Interviewer: How does a small helical protein grip a surface where nonpolar side chains lie among positive charges? The target is a response regulator transcription factor from Coriobacteriaceae, possibly just one domain of it.

Target sequence: MDAGANDYLTKPFAAKELLARIRAMTRAATAIDATTLSVGNVRLDTASCTLAGPLGEEHLANREFQLMELFMRNAGTRMPTERLMLEVWGEDAPEGANVVWVYIPYLRKKLTALGANVAIRASRNQGYSLEVVEEGE

Starting binder, 68 residues: SEAEILKMIIEVLEDIHLKFGDIYMKGLNNGKLSKEEIKAMDKEHEEMDELISELEEELEEEEAEEEN

Predicted structure:
Amino acid sequence: MDAGANDYLTKPFAAKELLARIRAMTRAATAIDATTLSVGNVRLDTASCTLAGPLGEEHLANREFQLMELFMRNAGTRMPTERLMLEVWGEDAPEGANVVWVYIPYLRKKLTALGANVAIRASRNQGYSLEVVEEGE
Amino acid sequence: SEAEILKMIIEVLEDIHLKFGDIYMKGLNNGKLSKEEIKAMDKEHEEMDELISELEEELEEEEAEEEN
Repeated sequence: MDAGANDYLTKPFAAKELLARIRAMTRAATAIDATTLSVGNVRLDTASCTLAGPLGEEHLANREFQLMELFMRNAGTRMPTERLMLEVWGEDAPEGANVVWVYIPYLRKKLTALGANVAIRASRNQGYSLEVVEEGE
Repeated sequence: SEAEILKMIIEVLEDIHLKFGDIYMKGLNNGKLSKEEIKAMDKEHEEMDELISELEEELEEEEAEEEN
């Protein structure tokens, strides 16, 4: 404890360097947390495009991922179909078509398989929202 | 029970959704759907999503009543 610990602990520049390393590691951990979304009992890892719940994990392909990410970033908010088309498809949208409904049952099926306590709700003439159905354990 | 019937109806509607989604996308990509057909399918299936949501809310109420 005496000789080795003394050099390590008593130098002012070593303490500043240690604090800087701790701050850098804290920033990296915060950045990792920023790439993960949580709503109810599900989590979406935006780096790996993986949706996780109590019963497992599901990979979300391209459009499924983009649509689910948008739902999770706007949980509880009703989004018109036009907004979903613009945000997910943009200029790639088929002219005159609304393809959002094609993807909704795929997402519902994956949410069910994960044991999710969230549901994608559709309201008459108002689009879709992601809602928490029941409180988690 | 009513809850079991609701679950079965919801499952059937979701299966219909999946199957017609595949047909729709193939027709859309191949240019085989008219603008009128696209509009009708978009409307019918958005309404199906609304119906599924209503049935899911009814199921939640039925399950809550069974606990009380």

Designer: All structures and binding outcomes here are computed, not measured. The binder's first helix lies against the target's W101, V102, P105 and Y106, while its second brings acidic side chains to the target's R108 and R121. Each mutant is compared with the parent, the best design so far.

Interviewer: Is the binder mutation E60L deleterious to binding?

Designer: Yes, severely so in the prediction. In the second helix, E60 forms a salt bridge with the target's R121 and touches its V133. Leucine cannot pair with that charge, which may explain why no reliable bound arrangement emerges.

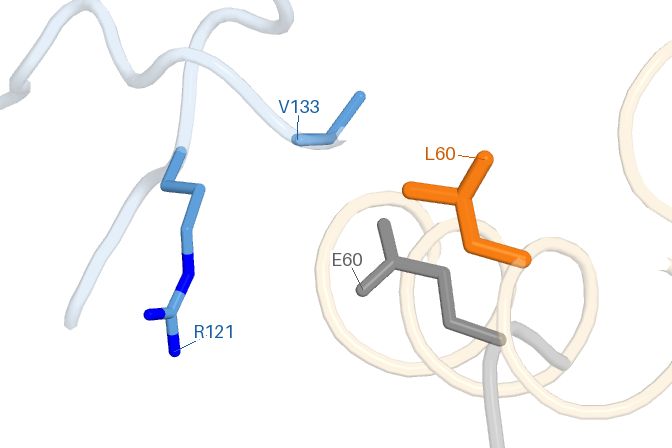
E60L beside the target's R121 and V133, with the old side chain gray, the new one orange and target residues blue. Each close-up shows one of several predicted models, with close polar atoms joined by dashes; the description keeps to bonds found in a majority of the models.

Interviewer: Any binding benefit from L18V?

Designer: None; it's a predicted liability. Valine, like leucine, reaches from the first helix to the target's P105, Y106 and K109. The partners are unchanged, but a shorter, beta-branched side chain may fit them less snugly and suit a helix less well.

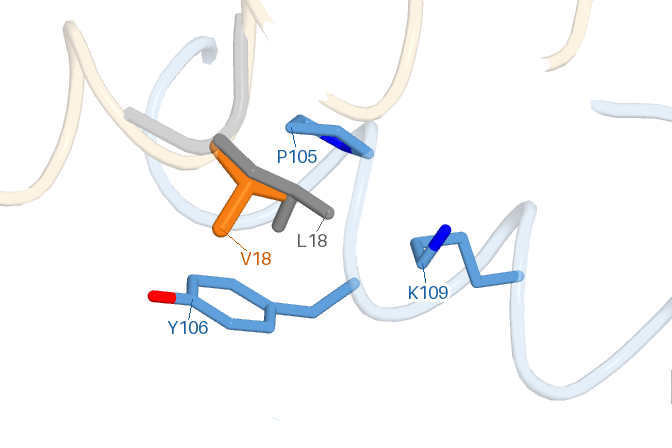
L18V with the target's P105, Y106 and K109.

Interviewer: What is the expected outcome of D49I?

Designer: Likely much impaired relative to the parent. From the second helix, D49 rests against the target's I104 and Y128, hydrogen-bonds to Y128 and forms a salt bridge with R108. Isoleucine can make neither polar interaction, presumably why the mutant has no dependable placement on the target.

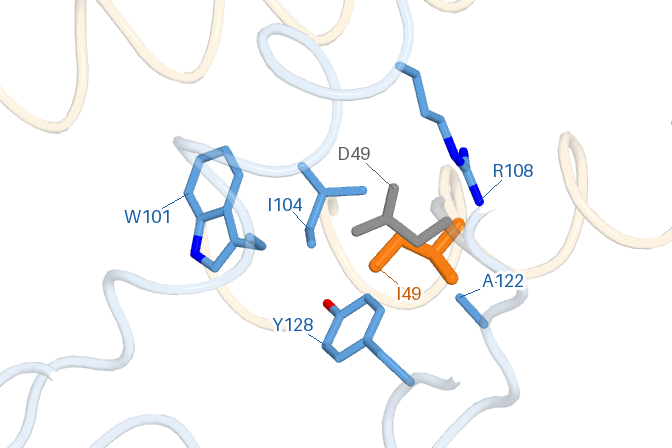
D49I among the target's W101, I104, R108, A122 and Y128.

Interviewer: How does L18R compare with the parent?

Designer: It probably underperforms by a wide margin. Arginine keeps leucine's contacts with the target's P105, Y106 and K109, but puts a positive charge near that lysine. Repulsion is a plausible cause.

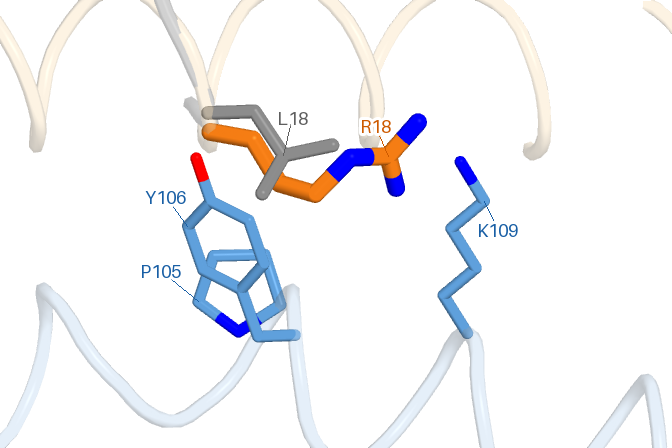
L18R with the target's P105, Y106 and K109.

Interviewer: Does I38K harm binding?

Designer: Yes, it is predicted to. I38, in the second helix, leans on the target's loop residue A97. Lysine gives that up for a hydrogen bond to the backbone of the target's E95, apparently a poor trade where water competes for such bonds.

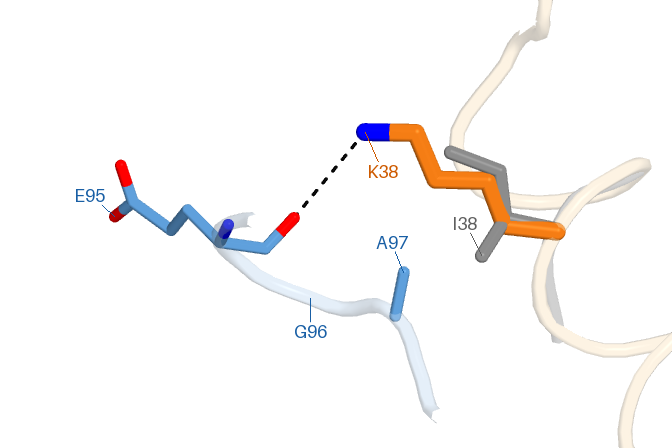
I38K near the target's E95, G96 and A97.

Interviewer: Is anything gained from E14L?

Designer: Yes, a predicted benefit, and this mutant becomes the parent. In the first helix, glutamate lies against the target's R108 without a salt bridge. Leucine also reaches P105 and K109, probably covering the proline ring and the hydrocarbon stems of the basic residues. The second helix gains contacts too, including binder E57 with target R121.

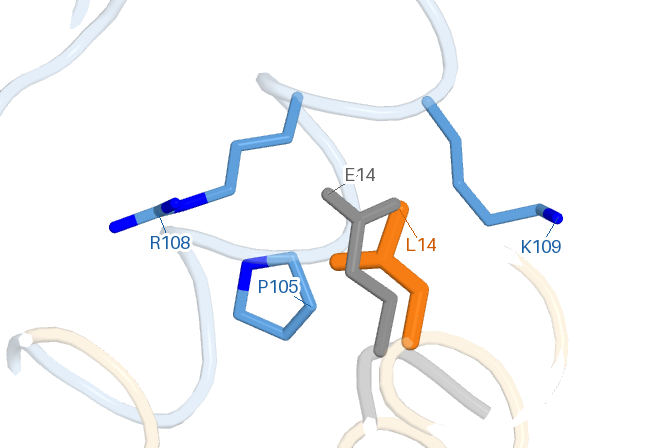
E14L with the target's P105, R108 and K109.

Interviewer: What should we expect from E57D?

Designer: Binding is likely far weaker than the parent's. Glutamate both lies along the target's R121 and pairs with its charge; the shorter aspartate keeps only the salt bridge. Binder E46 and S53 also lose hydrogen bonds to the target, so reach may matter for seating the second helix.

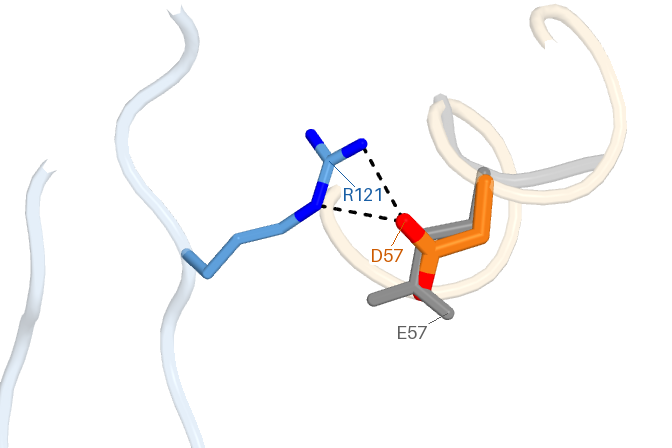
E57D beside the target's R121.

Interviewer: How does D42Y measure up?

Designer: It probably falls far short of the parent. D42, in the second helix, hydrogen-bonds to the target's W101 and the backbone of its N98. Tyrosine touches both but makes neither bond, and binder E46 loses its own bond to N98. Bulk seems no substitute for this polar network.

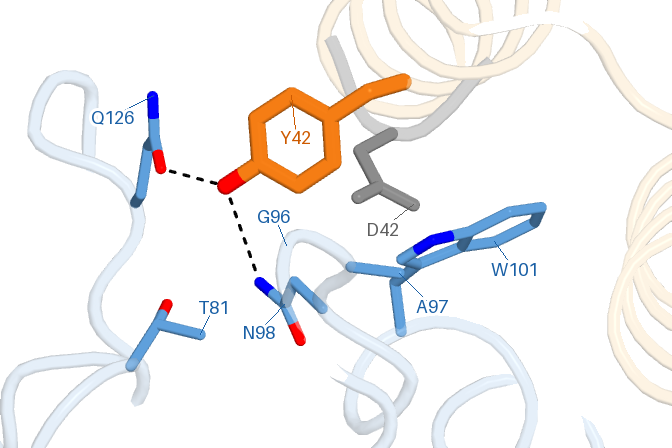
D42Y among the target's T81, G96, A97, N98, W101 and Q126.

Interviewer: Is Y24R detrimental?

Designer: Yes, strongly, according to the prediction. Both side chains extend from the first helix to the target's W101 and V102, but a flexible, charged group probably suits that nonpolar patch less than a ring does. Binder L28 and I38 also lose touch with the target's A97.

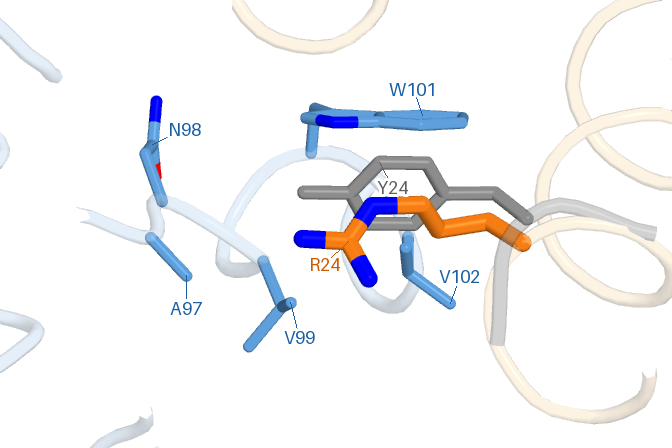
Y24R near the target's A97, N98, V99, W101 and V102.

Interviewer: Does M25Y bring any benefit?

Designer: None; it's a major predicted liability. Next along the first helix, methionine nestles against the target's V99 and V102. Tyrosine keeps V99 but leaves V102 for Y103, to which it hydrogen-bonds. Covering both valines appears to be worth more than the new bond.

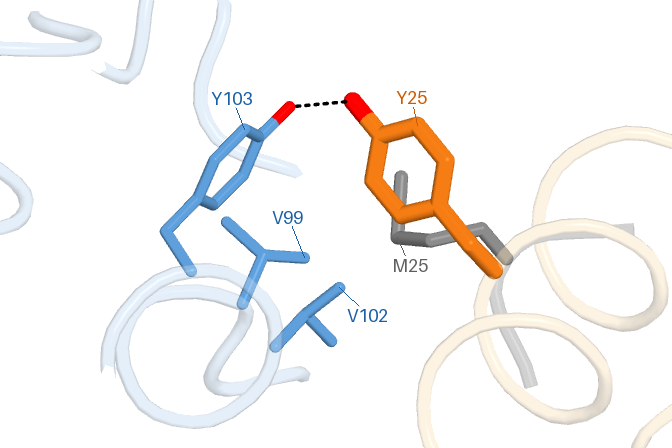
M25Y with the target's V99, V102 and Y103.

Interviewer: What is the forecast for H17Q?

Designer: Likely improved relative to the parent, so it is carried forward alongside E14L. Histidine in the first helix touches the target's W101 and P105, and glutamine touches only P105. The contacts don't explain the gain, though glutamine generally favors helices more.

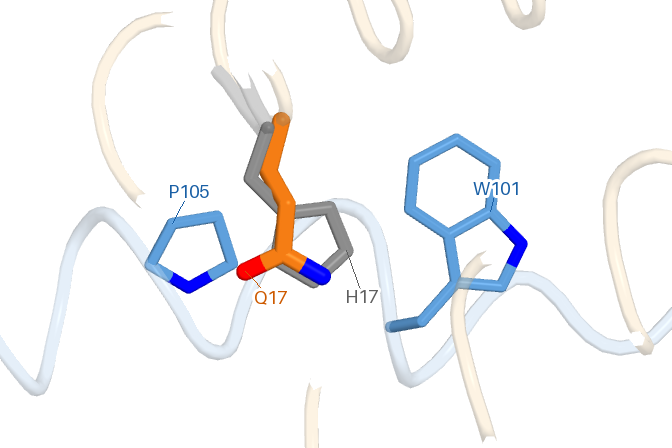
H17Q with the target's W101 and P105.

Interviewer: How does E56W fare against the parent?

Designer: It probably does much worse. In this parent, E56 of the second helix only grazes the target's R108 and the strand from A119 to R121. Tryptophan settles against R108, while binder L28, E46 and D49 lose contacts. Its bulk may shift the binder, and removing an acid near arginines may also cost something.

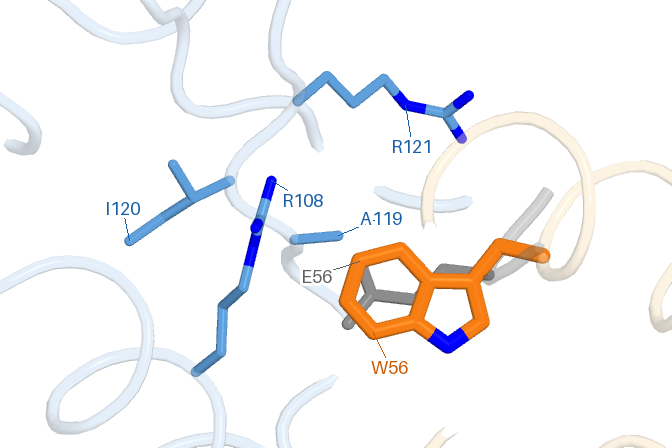
E56W near the target's R108, A119, I120 and R121.

Interviewer: Is D42P deleterious?

Designer: Yes, predicted binding drops. Like tyrosine, proline touches the target's N98 and W101 without aspartate's hydrogen bonds, reinforcing the inference that those bonds matter. The contacts leave unclear why this penalty is milder.

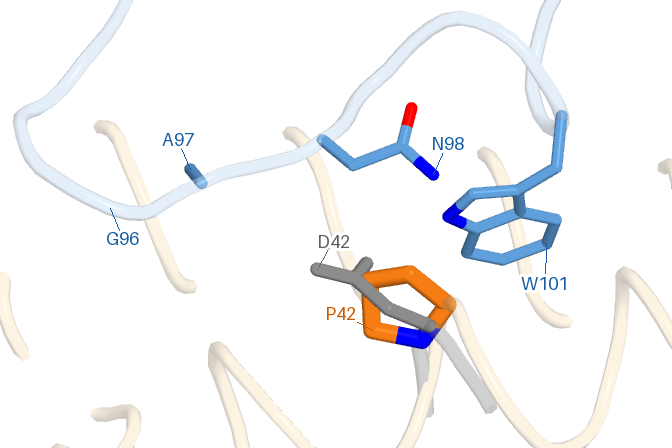
D42P near the target's G96, A97, N98 and W101.

Interviewer: Any advantage in L18M?

Designer: No predicted benefit, no harm, so leucine stays. Methionine meets the same target residues, P105, Y106 and K109. Taken with valine and arginine, that suggests this position needs an uncharged side chain with enough reach.

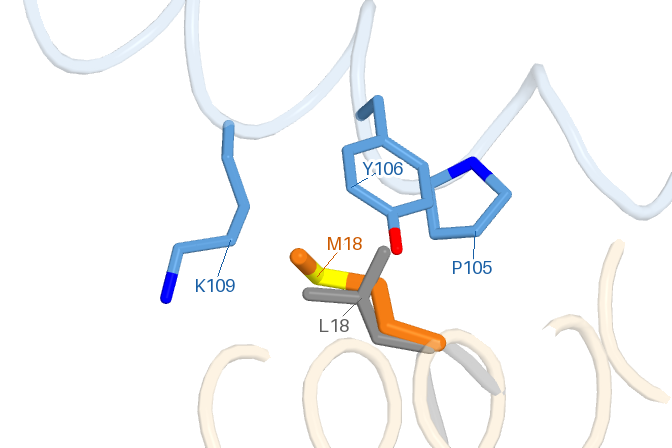
L18M with the target's P105, Y106 and K109.

Interviewer: What outcome is expected for E56P?

Designer: Likely severely impaired. Glutamate's light touch gives way to no lasting target contact, and binder E60 loses the target's R121 and V133. Proline may distort the helix leading to E60; as with tryptophan, the lost negative charge could contribute.

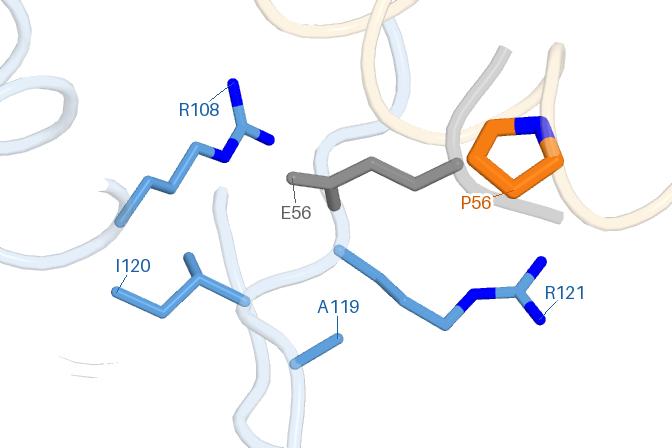
E56P near the target's R108, A119, I120 and R121.

Interviewer: How does M25L compare?

Designer: It probably matches the parent, and methionine is retained. Unlike tyrosine, leucine covers both V99 and V102 of the target, which seems to be this position's job. Binder L28 loses the target's P94 without evident cost.

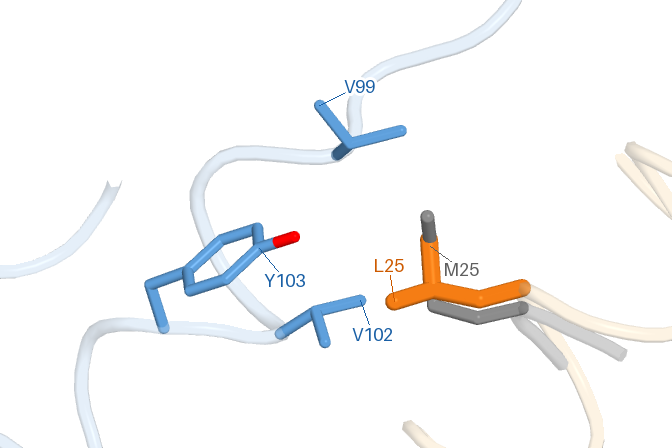
M25L with the target's V99, V102 and Y103.

Interviewer: Which design is best overall?

Designer: E14L+H17Q, which is predicted to bind far better than the start, with a confidently modelled interface.

Final sequence: SEAEILKMIIEVLLDIQLKFGDIYMKGLNNGKLSKEEIKAMDKEHEEMDELISELEEELEEEEAEEEN

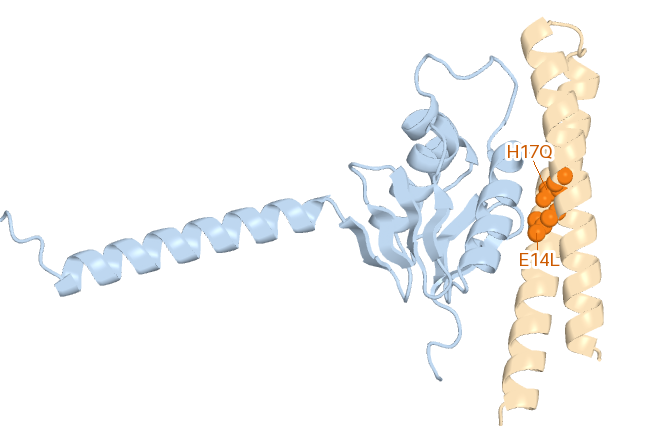
The final complex, with the target pale blue, the binder pale orange and the side chains that differ from the start as orange spheres.

Interviewer: What does this target want from a binder?

Designer: The predictions favor a largely nonpolar face on the first helix: leucine at 14 and leucine or methionine at 18 around the target's P105, tyrosine at 24 against its W101, and methionine or leucine at 25 over its valines. Glutamine is preferred to histidine at 17.

On the second helix they favor I38 against the target's A97, then well-placed acids: D42 for the target's N98 and W101, D49 for its R108 and Y128, and E57 and E60 for its R121. They disfavor replacing those acids with nonpolar groups, shortening 18 or 57, positive charge at 18, 24 or 38, tyrosine at 25, tryptophan at 56, and proline at 42 or 56.